The surface that this binder covers is largely hydrophobic: a patch of aromatic and aliphatic side chains spread over several β-strands and their neighbouring loops, with serines, a histidine and exposed backbone offering hydrogen bonds. It belongs to a NusG-like N-terminal domain-containing protein from a Psychroflexus species.

Target sequence: MKKILNLKVFWYALHTNSRAEKQVHERLQKQGYESFLPLMTTIKQWSDRKKKVVAPLISSFVFLQATPKDLLAVVKTQGVVGVFKAFRQTRHCSRR

Starting design, an 88-residue minibinder: QPNLYKLFELIFALLEAMGEASPELQKPVDEAIKILRKIMEGGDDEDLFKKFRKDFNKVLKAMRKYFKKNPKKAGKDFFYYLFNDDDE

In silico complex, binder last:
């Protein structure tokens, strides 16, 4: 980890054990970290009313906004198997 | 919770990071990105979501294979811990 980056906040993608995403997210929240589950809510027509359906857009990942220094503690969280740095506000190419 | 647009940005960034890790990942990453763009453009079709999840899992499987064979690649522009094989 570069010393200059220890204070800068980045987005990270935490790789978790399968089916542990929610538990990891909750553990991180309780530790005071800003974490996000990659869920998408859709609305489906049910017979007599609409139903919200929440489904994961991807599996085995939780997104985390933290400093590089935080990663030393975060990777020890039960259910975390690895971490990828996702650049904050980075887009694939142009703004198409 | 981030809004939907932020969620898409984060997933794009993750896919790009996975593709940069290995040439073997570029094709499955590109396929997953195509479906993700369709979803982002207003495609709330369950078949598109199922397709994207399937393509993302292909990328994840290829990534596990790659880093199992190349553990030294861990020191690039992202940090990771190698997966263990889940079951014996």
């Amino acid at each position: 980890m570069k010393k200059i980056l220890n204070l800068k906040v980045f987005w990270y993608a935490l790789h978790t054990n399968s089916r542990a995403e929610k538990q990891v997210h909750e553990r991180l929240q309780k530790q005071g970290y800003e974490s996000f589950l990659p869920l998408m809510t859709t609305i489906k027509q049910w017979s007599d009313r609409k139903k919200k359906v929440v489904a994961p857009l991807i599996s085995s990942f939780v997104f985390l906004q933290a400093t590089p220094k935080d990663l030393l503690a975060v990777v020890k969280t039960q259910g975390v198997v690895g971490v990828f740095k996702a650049f904050r506000q980075t887009r694939h190419c142009s703004r198409r | 919770q981030p809004n939907l647009y932020k969620l898409f940005e984060l997933i794009f960034a993750l896919l790009e990071a996975m593709g940069e890790a290995s040439p073997e990942l570029q094709k499955p990453v590109d396929e997953a990105i195509k479906i993700l763009r369709k979803i982002m453009e207003g495609g709330d079709d369950e078949d598109l979501f199922k397709k994207f999840r399937k393509d993302f899992n292909k990328v994840l499987k290829a990534m596990r294979k790659y880093f199992k064979k190349n553990p030294k690649k861990a020191g690039k522009d992202f940090f990771y811990y190698l997966f263990n094989d889940d079951d014996e």

Every structure and binding outcome described here was predicted by computation, and none was measured.

In the starting model, the binder's first helix laid Leu7, Leu10, Ile11 and Leu14 around target Phe63. Its third helix set Phe52, Phe56 and Leu60 along target Leu57, Ile58 and Phe61, and its C-terminal tail reached target residues 81 to 84. Each trial was compared with the current lead, meaning the best design up to that point.

Trial 1 swapped Phe8Val and Glu46Leu into the starting design, and the pair impaired predicted binding. Phe8, in the binder's first helix, had rested against target Met40 and Leu57, whereas the shorter valine found no lasting partner. Glu46, in its third helix, had formed a salt bridge with target Lys44, and the uncharged leucine only grazed target Thr42. The binder shifted, and either loss could have been responsible.

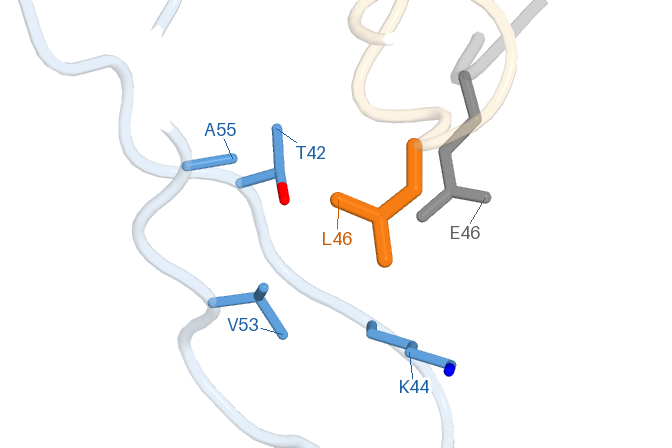
Glu46Leu is shown with target Thr42, Lys44, Val53 and Ala55, with the old side chain in gray, the new one in orange and the target's residues in blue. These views use one predicted model apiece and draw its polar contacts as dashes; the text follows the consensus of the predictions, so the two can differ.

For Leu10Val, in trial 2, the model expected binding to fall sharply. Binder Leu10 had nestled against target Trp11 and Phe63, and the variant could not be placed on the target with confidence. Valine is also hydrophobic, but it is shorter and less favourable in a helix, so this position probably needed leucine's reach or shape.

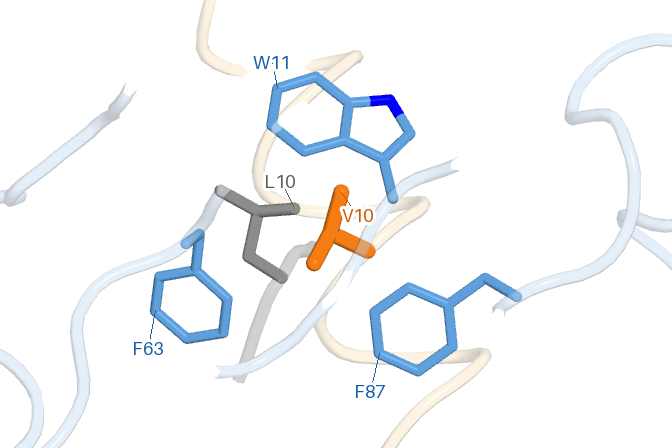
Leu10Val is shown with target Trp11, Phe63 and Phe87.

Trial 3, Arg53Leu with Phe79His, was flagged for a large drop in predicted affinity. Arg53, in the binder's third helix, had hydrogen-bonded to the backbone of target Pro56 and leaned on target Leu57. Phe79, in the tail, had merely brushed target Val83 and Lys85. No reliable binding arrangement emerged. Leucine's side chain cannot make that hydrogen bond, which makes it the likelier culprit, although the two mutations were not separated.

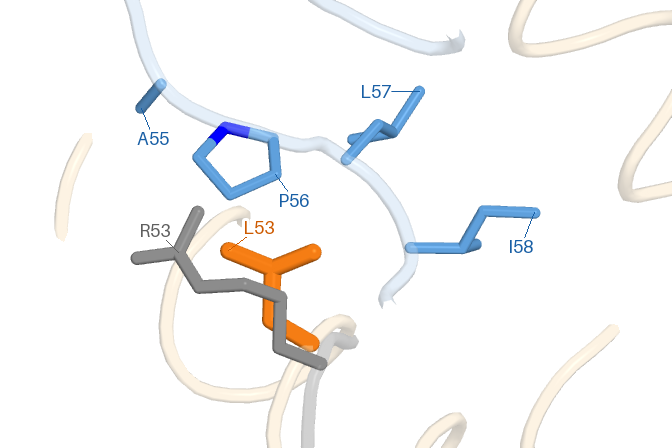
Arg53Leu is overlaid on the earlier design's pose, with target Ala55, Pro56, Leu57 and Ile58.

After Phe56Asp, in trial 4, the binder showed a large loss in computed affinity. The phenylalanine had covered target Ile58 and Phe61 from the third helix, and without it the binder's placement became uncertain. In this setting, the mutation probably put a charge among hydrophobic groups without enough hydrogen bonding to compensate.

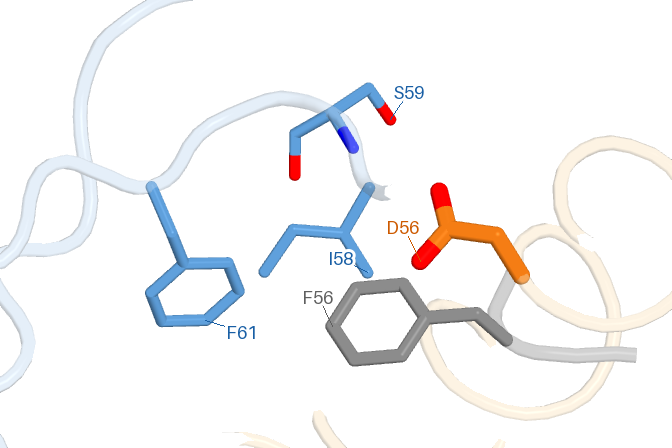
Phe56Asp is overlaid on the earlier design's pose, with target Ile58, Ser59 and Phe61.

Under Leu14Met and Tyr81Trp, in trial 5, predicted affinity moved steeply downward. Binder Leu14 had sat among target Ala13, Phe61, Phe63 and Phe84, while Tyr81 in the tail had lain against target Val81 and Gly82. The longer methionine or the bulkier tryptophan may have fitted poorly, but there was no trustworthy complex to inspect.

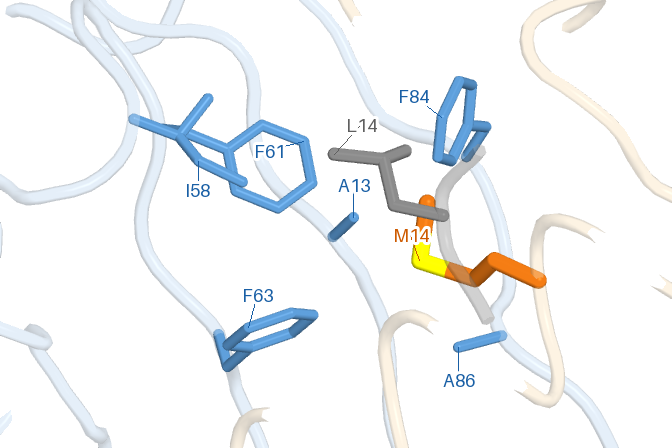
Leu14Met is shown with target Ala13, Ile58, Phe61, Phe63, Phe84 and Ala86.

Once Leu10Asn and Phe83Lys were introduced in trial 6, the design was predicted to be a far weaker binder, with no dependable position on the target. Phe83, in the binder's tail, had only skimmed target Val81. The more plausible cause was the polar asparagine where leucine had met target Trp11 and Phe63, given that even valine had fared badly there.

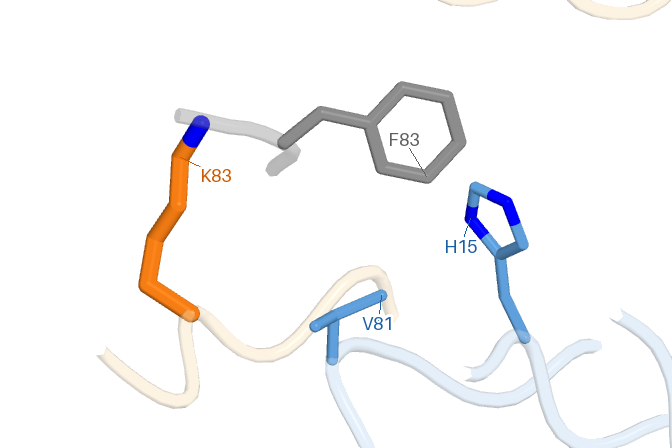
Phe83Lys is overlaid on the earlier design's pose, with target His15 and Val81.

Swapped into the starting design in trial 7, Leu7Met boosted predicted binding. This first-helix leucine had touched target Pro38 and Phe63, and the methionine reached target Phe36, Pro38 and Leu57. As the binder shifted, its Leu10 gained target Phe36 and its Ile11 gained target Pro38, while its Leu4 and Phe8 let go of target Met40. A flexible, unbranched side chain may have let the helix settle more comfortably. This variant became the current lead.

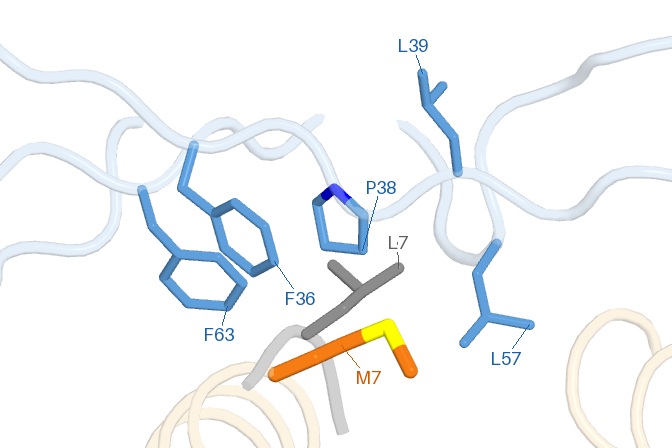
Leu7Met is shown with target Phe36, Pro38, Leu39, Leu57 and Phe63.

For Arg53Glu with Phe83Asn, in trial 8, binding was expected to fall. Glutamate could not donate the arginine's hydrogen bond to the backbone of target Pro56, and it scarcely met target Leu57. Binder Phe83 had by now settled against target Val83 and Ala86, contacts that asparagine did not keep. The binder moved, and both losses may have contributed.

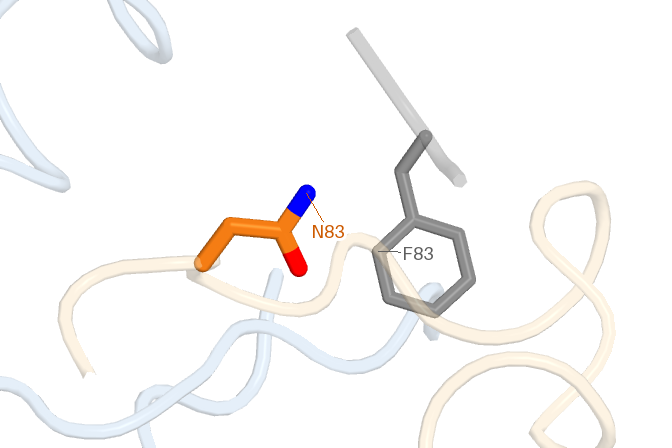
Phe83Asn is shown with the old binder overlaid on the new pose and no target residue near enough to draw.

Trial 9, Leu10Gln with Phe52Tyr, registered a large drop in predicted affinity and gave no convincing complex. In the current lead, Leu10 lay against target Trp11, Phe36 and Phe63, and third-helix Phe52 against target Leu57 and Ile58. Both mutations brought polar groups to hydrophobic contacts, where shedding their bound water would probably be costly.

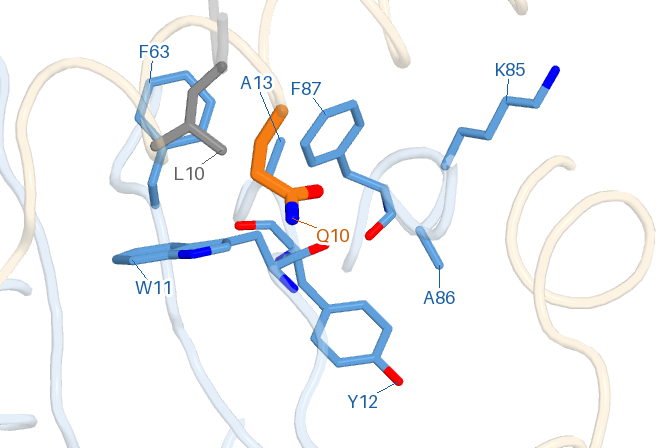
Leu10Gln is overlaid on the earlier design's pose, with target residues including Trp11, Phe63 and Phe87.

After Phe56Asp was made in the Met7 design in trial 10, the binder showed a loss in modelled affinity. The ring's packing against target Ile58 and Phe61 gave way to glancing contacts with target Leu57, Ile58 and Ser59. In the shifted complex, binder Leu14 and Leu15 reached target Ile58, but binder Phe52 lost it, and binder Met7 left target Pro38 and Leu57. The aspartate apparently still lacked a firm polar partner.

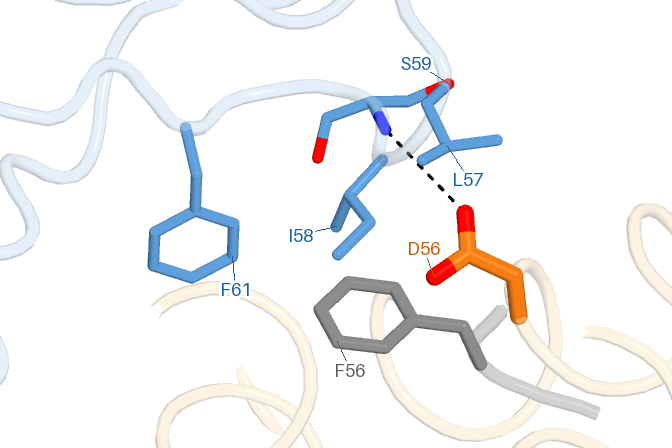
Phe56Asp is shown with target Leu57, Ile58, Ser59 and Phe61.

Under Lys6Met and Leu60Asp, in trial 11, predicted affinity moved upward. In the binder's third helix, Leu60 had rested on target Ser59 and Phe61, whereas aspartate hydrogen-bonded to target His15 and Ser60. In the first helix, Met6 touched target Trp11 more lightly than lysine had. The binder shifted, bringing its Pro2 against target Trp11 and Phe36 and giving its Gln1 a backbone hydrogen bond to target Glu34. Matching aspartate to a polar part of the site is a plausible explanation, though neither mutation was tested alone. Both were carried forward.

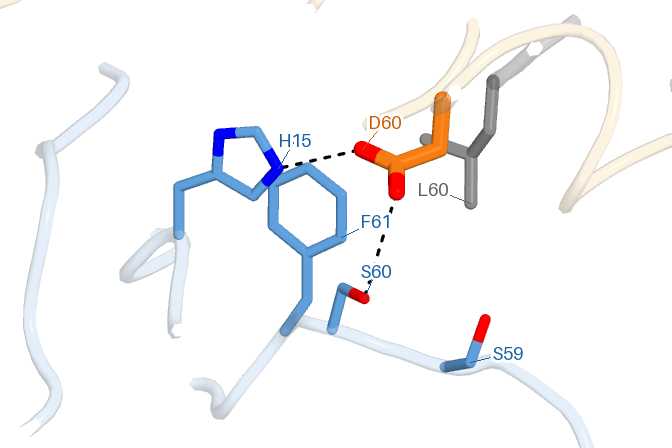
Leu60Asp is shown with target His15, Ser59, Ser60 and Phe61.

Once Pro2Val was introduced in trial 12, the binder was predicted to be neither appreciably tighter nor weaker. In the N-terminal loop, valine met target Trp11 and Phe36 just as proline had, suggesting that either small nonpolar side chain could serve. The current lead kept its proline.

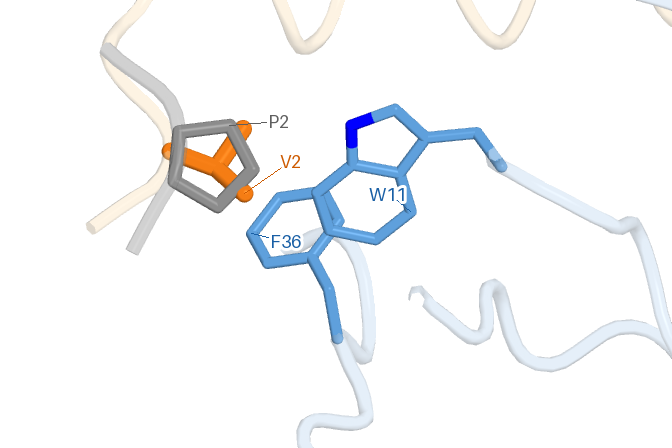
Pro2Val is shown with target Trp11 and Phe36.

Swapped into the current lead in trial 13, Leu10Ser and Arg64His impaired computed binding. Serine gave up the leucine's contacts with target Trp11, Phe36, Phe63 and Phe87, instead touching target Ala86 and hydrogen-bonding to its backbone. In the third helix, histidine stayed against target His15 but lost the arginine's hydrogen bonds to that residue and to target Ser60. The contacts gained as the binder moved apparently did not repay these losses.

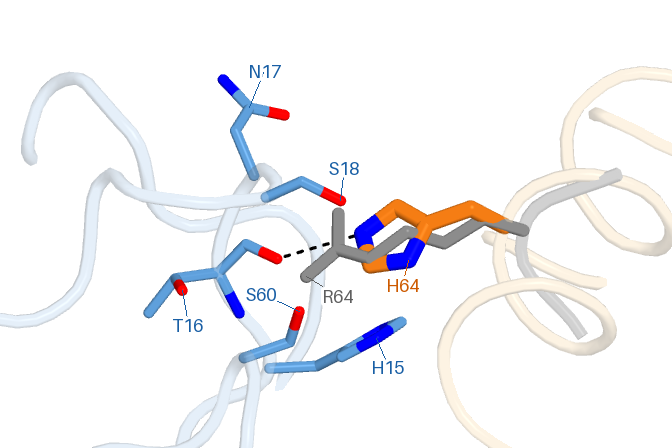
Arg64His is shown with target His15, Thr16, Asn17, Ser18 and Ser60, with the old binder overlaid on the new pose.

For Glu88Gln, in trial 14, the model expected binding to hold about level. Neither side chain at the binder's C-terminus made a persistent contact with the target, so removing the charge probably mattered little. The mutation was not kept.

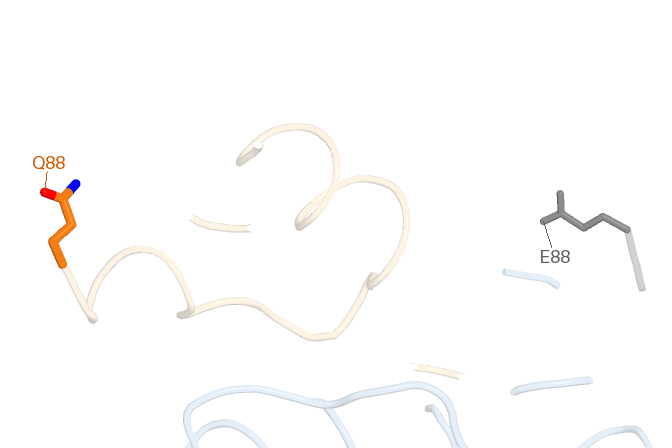
Glu88Gln is shown with the old binder overlaid on the new pose and no target residue close enough to appear.

Trial 15 put Phe56Asp into the current lead, and predicted affinity went up. The phenylalanine had again covered target Ile58 and Phe61, but this time aspartate lay against target Ile58 and Ser59 and hydrogen-bonded to both the side chain and the backbone of that serine. The binder shifted, with its Leu14 and Leu15 gaining target Ile58 and its Phe52 gaining target Met40. The only sequence differences from trial 10 were Lys6Met and Leu60Asp, which may have positioned the third helix so that the aspartate could find partners. Phe56Asp joined the current lead, showing why a rejected mutation can be worth revisiting after its surroundings change.

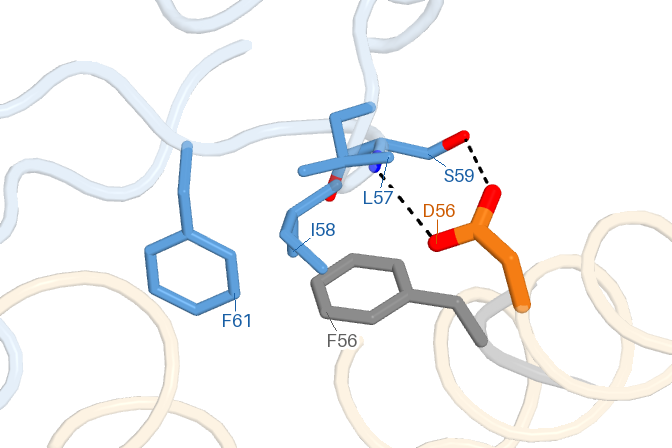
Phe56Asp is shown with target Leu57, Ile58, Ser59 and Phe61.

After Ala17Asn, in trial 16, the binder showed a loss in predicted affinity. This first-helix alanine had fitted against target Phe84, while asparagine made no stable contact. The binder moved, and its Gln1 lost the hydrogen bond to target Glu34. A larger, polar side chain was probably ill suited to so close an approach to an aromatic ring.

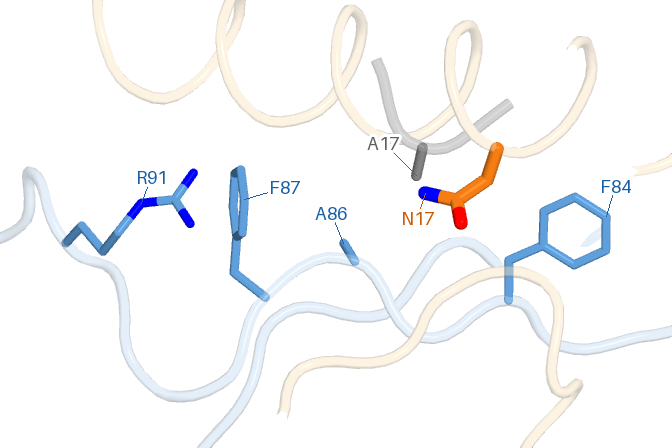
Ala17Asn is shown with target Phe84, Ala86, Phe87 and Arg91.

Under Met18Gln and Arg37Lys, in trial 17, computed affinity moved far downward, and the binder could no longer be placed reliably. Its first-helix Met18 had bridged target Phe61 and Phe84, whereas Arg37 in its second helix had no regular contact with the target. Suspicion therefore fell mainly on glutamine, which resembles methionine in size but is polar.

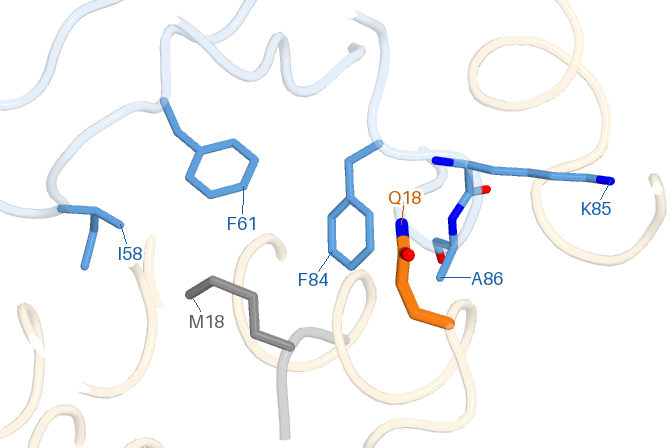
Met18Gln is overlaid on the earlier design's pose, with target Ile58, Phe61, Phe84, Lys85 and Ala86.

Once Ala13Leu and Asp60Asn were introduced in trial 18, the design became a much weaker binder in the model. In the first helix, leucine kept the alanine's contact with target Phe87, and in the third, asparagine still touched target Ser59 and hydrogen-bonded to target Ser60. The binder shifted, and its Asp56 no longer packed against target Ser59. Added bulk or lost charge may have mattered, but the contacts did not explain so large a fall.

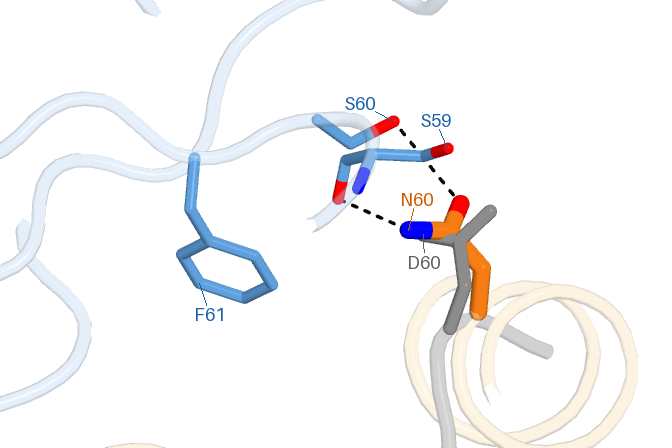
Asp60Asn is shown with target Ser59, Ser60 and Phe61.

Swapped into the current lead in trial 19, Phe78Thr and Leu82Ile boosted predicted binding. Both lay in the binder's tail. Threonine kept the contact with target Leu71 and exchanged target Val83 for Val75. Position 82 moved from target Pro68 to Leu72 and formed a backbone-to-backbone hydrogen bond with target Asn6, while binder Phe83 gained target Leu5. Both new residues are β-branched, which may have favoured an extended tail able to pair with the target's backbone. They were kept together, with their separate contributions unknown.

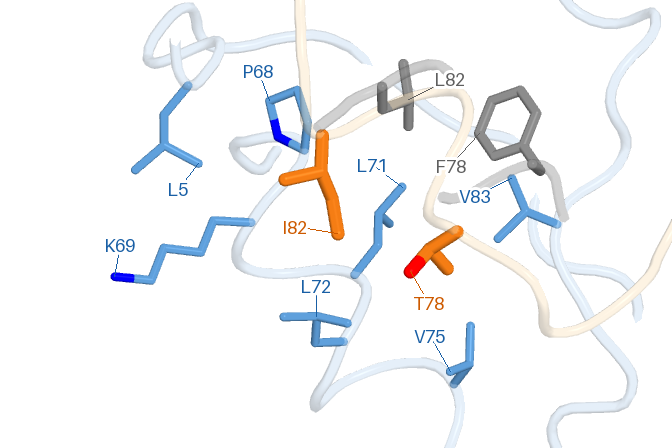
Leu82Ile and Phe78Thr are shown with target residues including Leu5, Pro68, Leu71, Leu72, Val75 and Val83.

The best design overall carried Lys6Met, Leu7Met, Phe56Asp, Leu60Asp, Phe78Thr and Leu82Ile. It was predicted to bind far better than the starting design, and its interface was modelled with confidence.

Final sequence: QPNLYMMFELIFALLEAMGEASPELQKPVDEAIKILRKIMEGGDDEDLFKKFRKDDNKVDKAMRKYFKKNPKKAGKDTFYYIFNDDDE

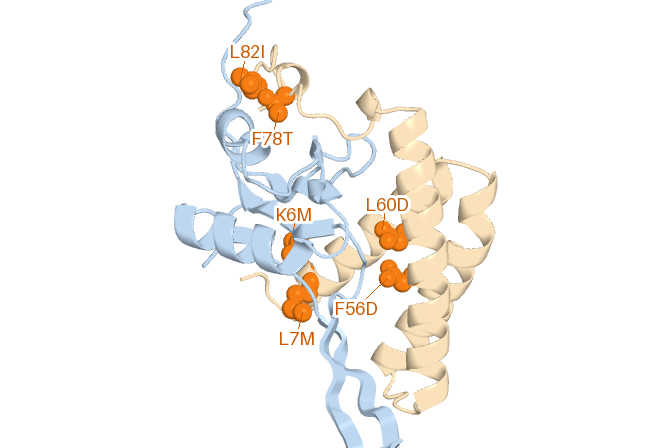
The whole final complex is shown with the target in pale blue, the binder in pale orange and the side chains that differ from the start as orange spheres.

Against this target, the predictions favoured a hydrophobic face on the binder's first helix, covering target Trp11, Phe36, Phe61, Phe63 and Phe84. Single mutations supported methionine at binder position 7, leucine at 10 and a small alanine at 17. Paired mutations suggested, less directly, keeping binder Ala13, Leu14 and Met18. Polar replacements on this face, or a shorter side chain at position 10, went with weaker predicted binding and appear best avoided.

On the third helix, the predictions favoured keeping binder Phe52 against target Leu57 and binder Arg53 hydrogen-bonded to the nearby target backbone. They favoured aspartates at binder positions 56 and 60, facing target Ser59 and Ser60, although Asp56 helped only once Met6 and Asp60 were present. In the tail, they favoured the β-branched pair Thr78 and Ile82 beside target Leu71, Leu72 and Val75. Overall, the favoured binder kept well-fitted nonpolar side chains over the aromatic patch and added charge only where the target could answer it with hydrogen bonds.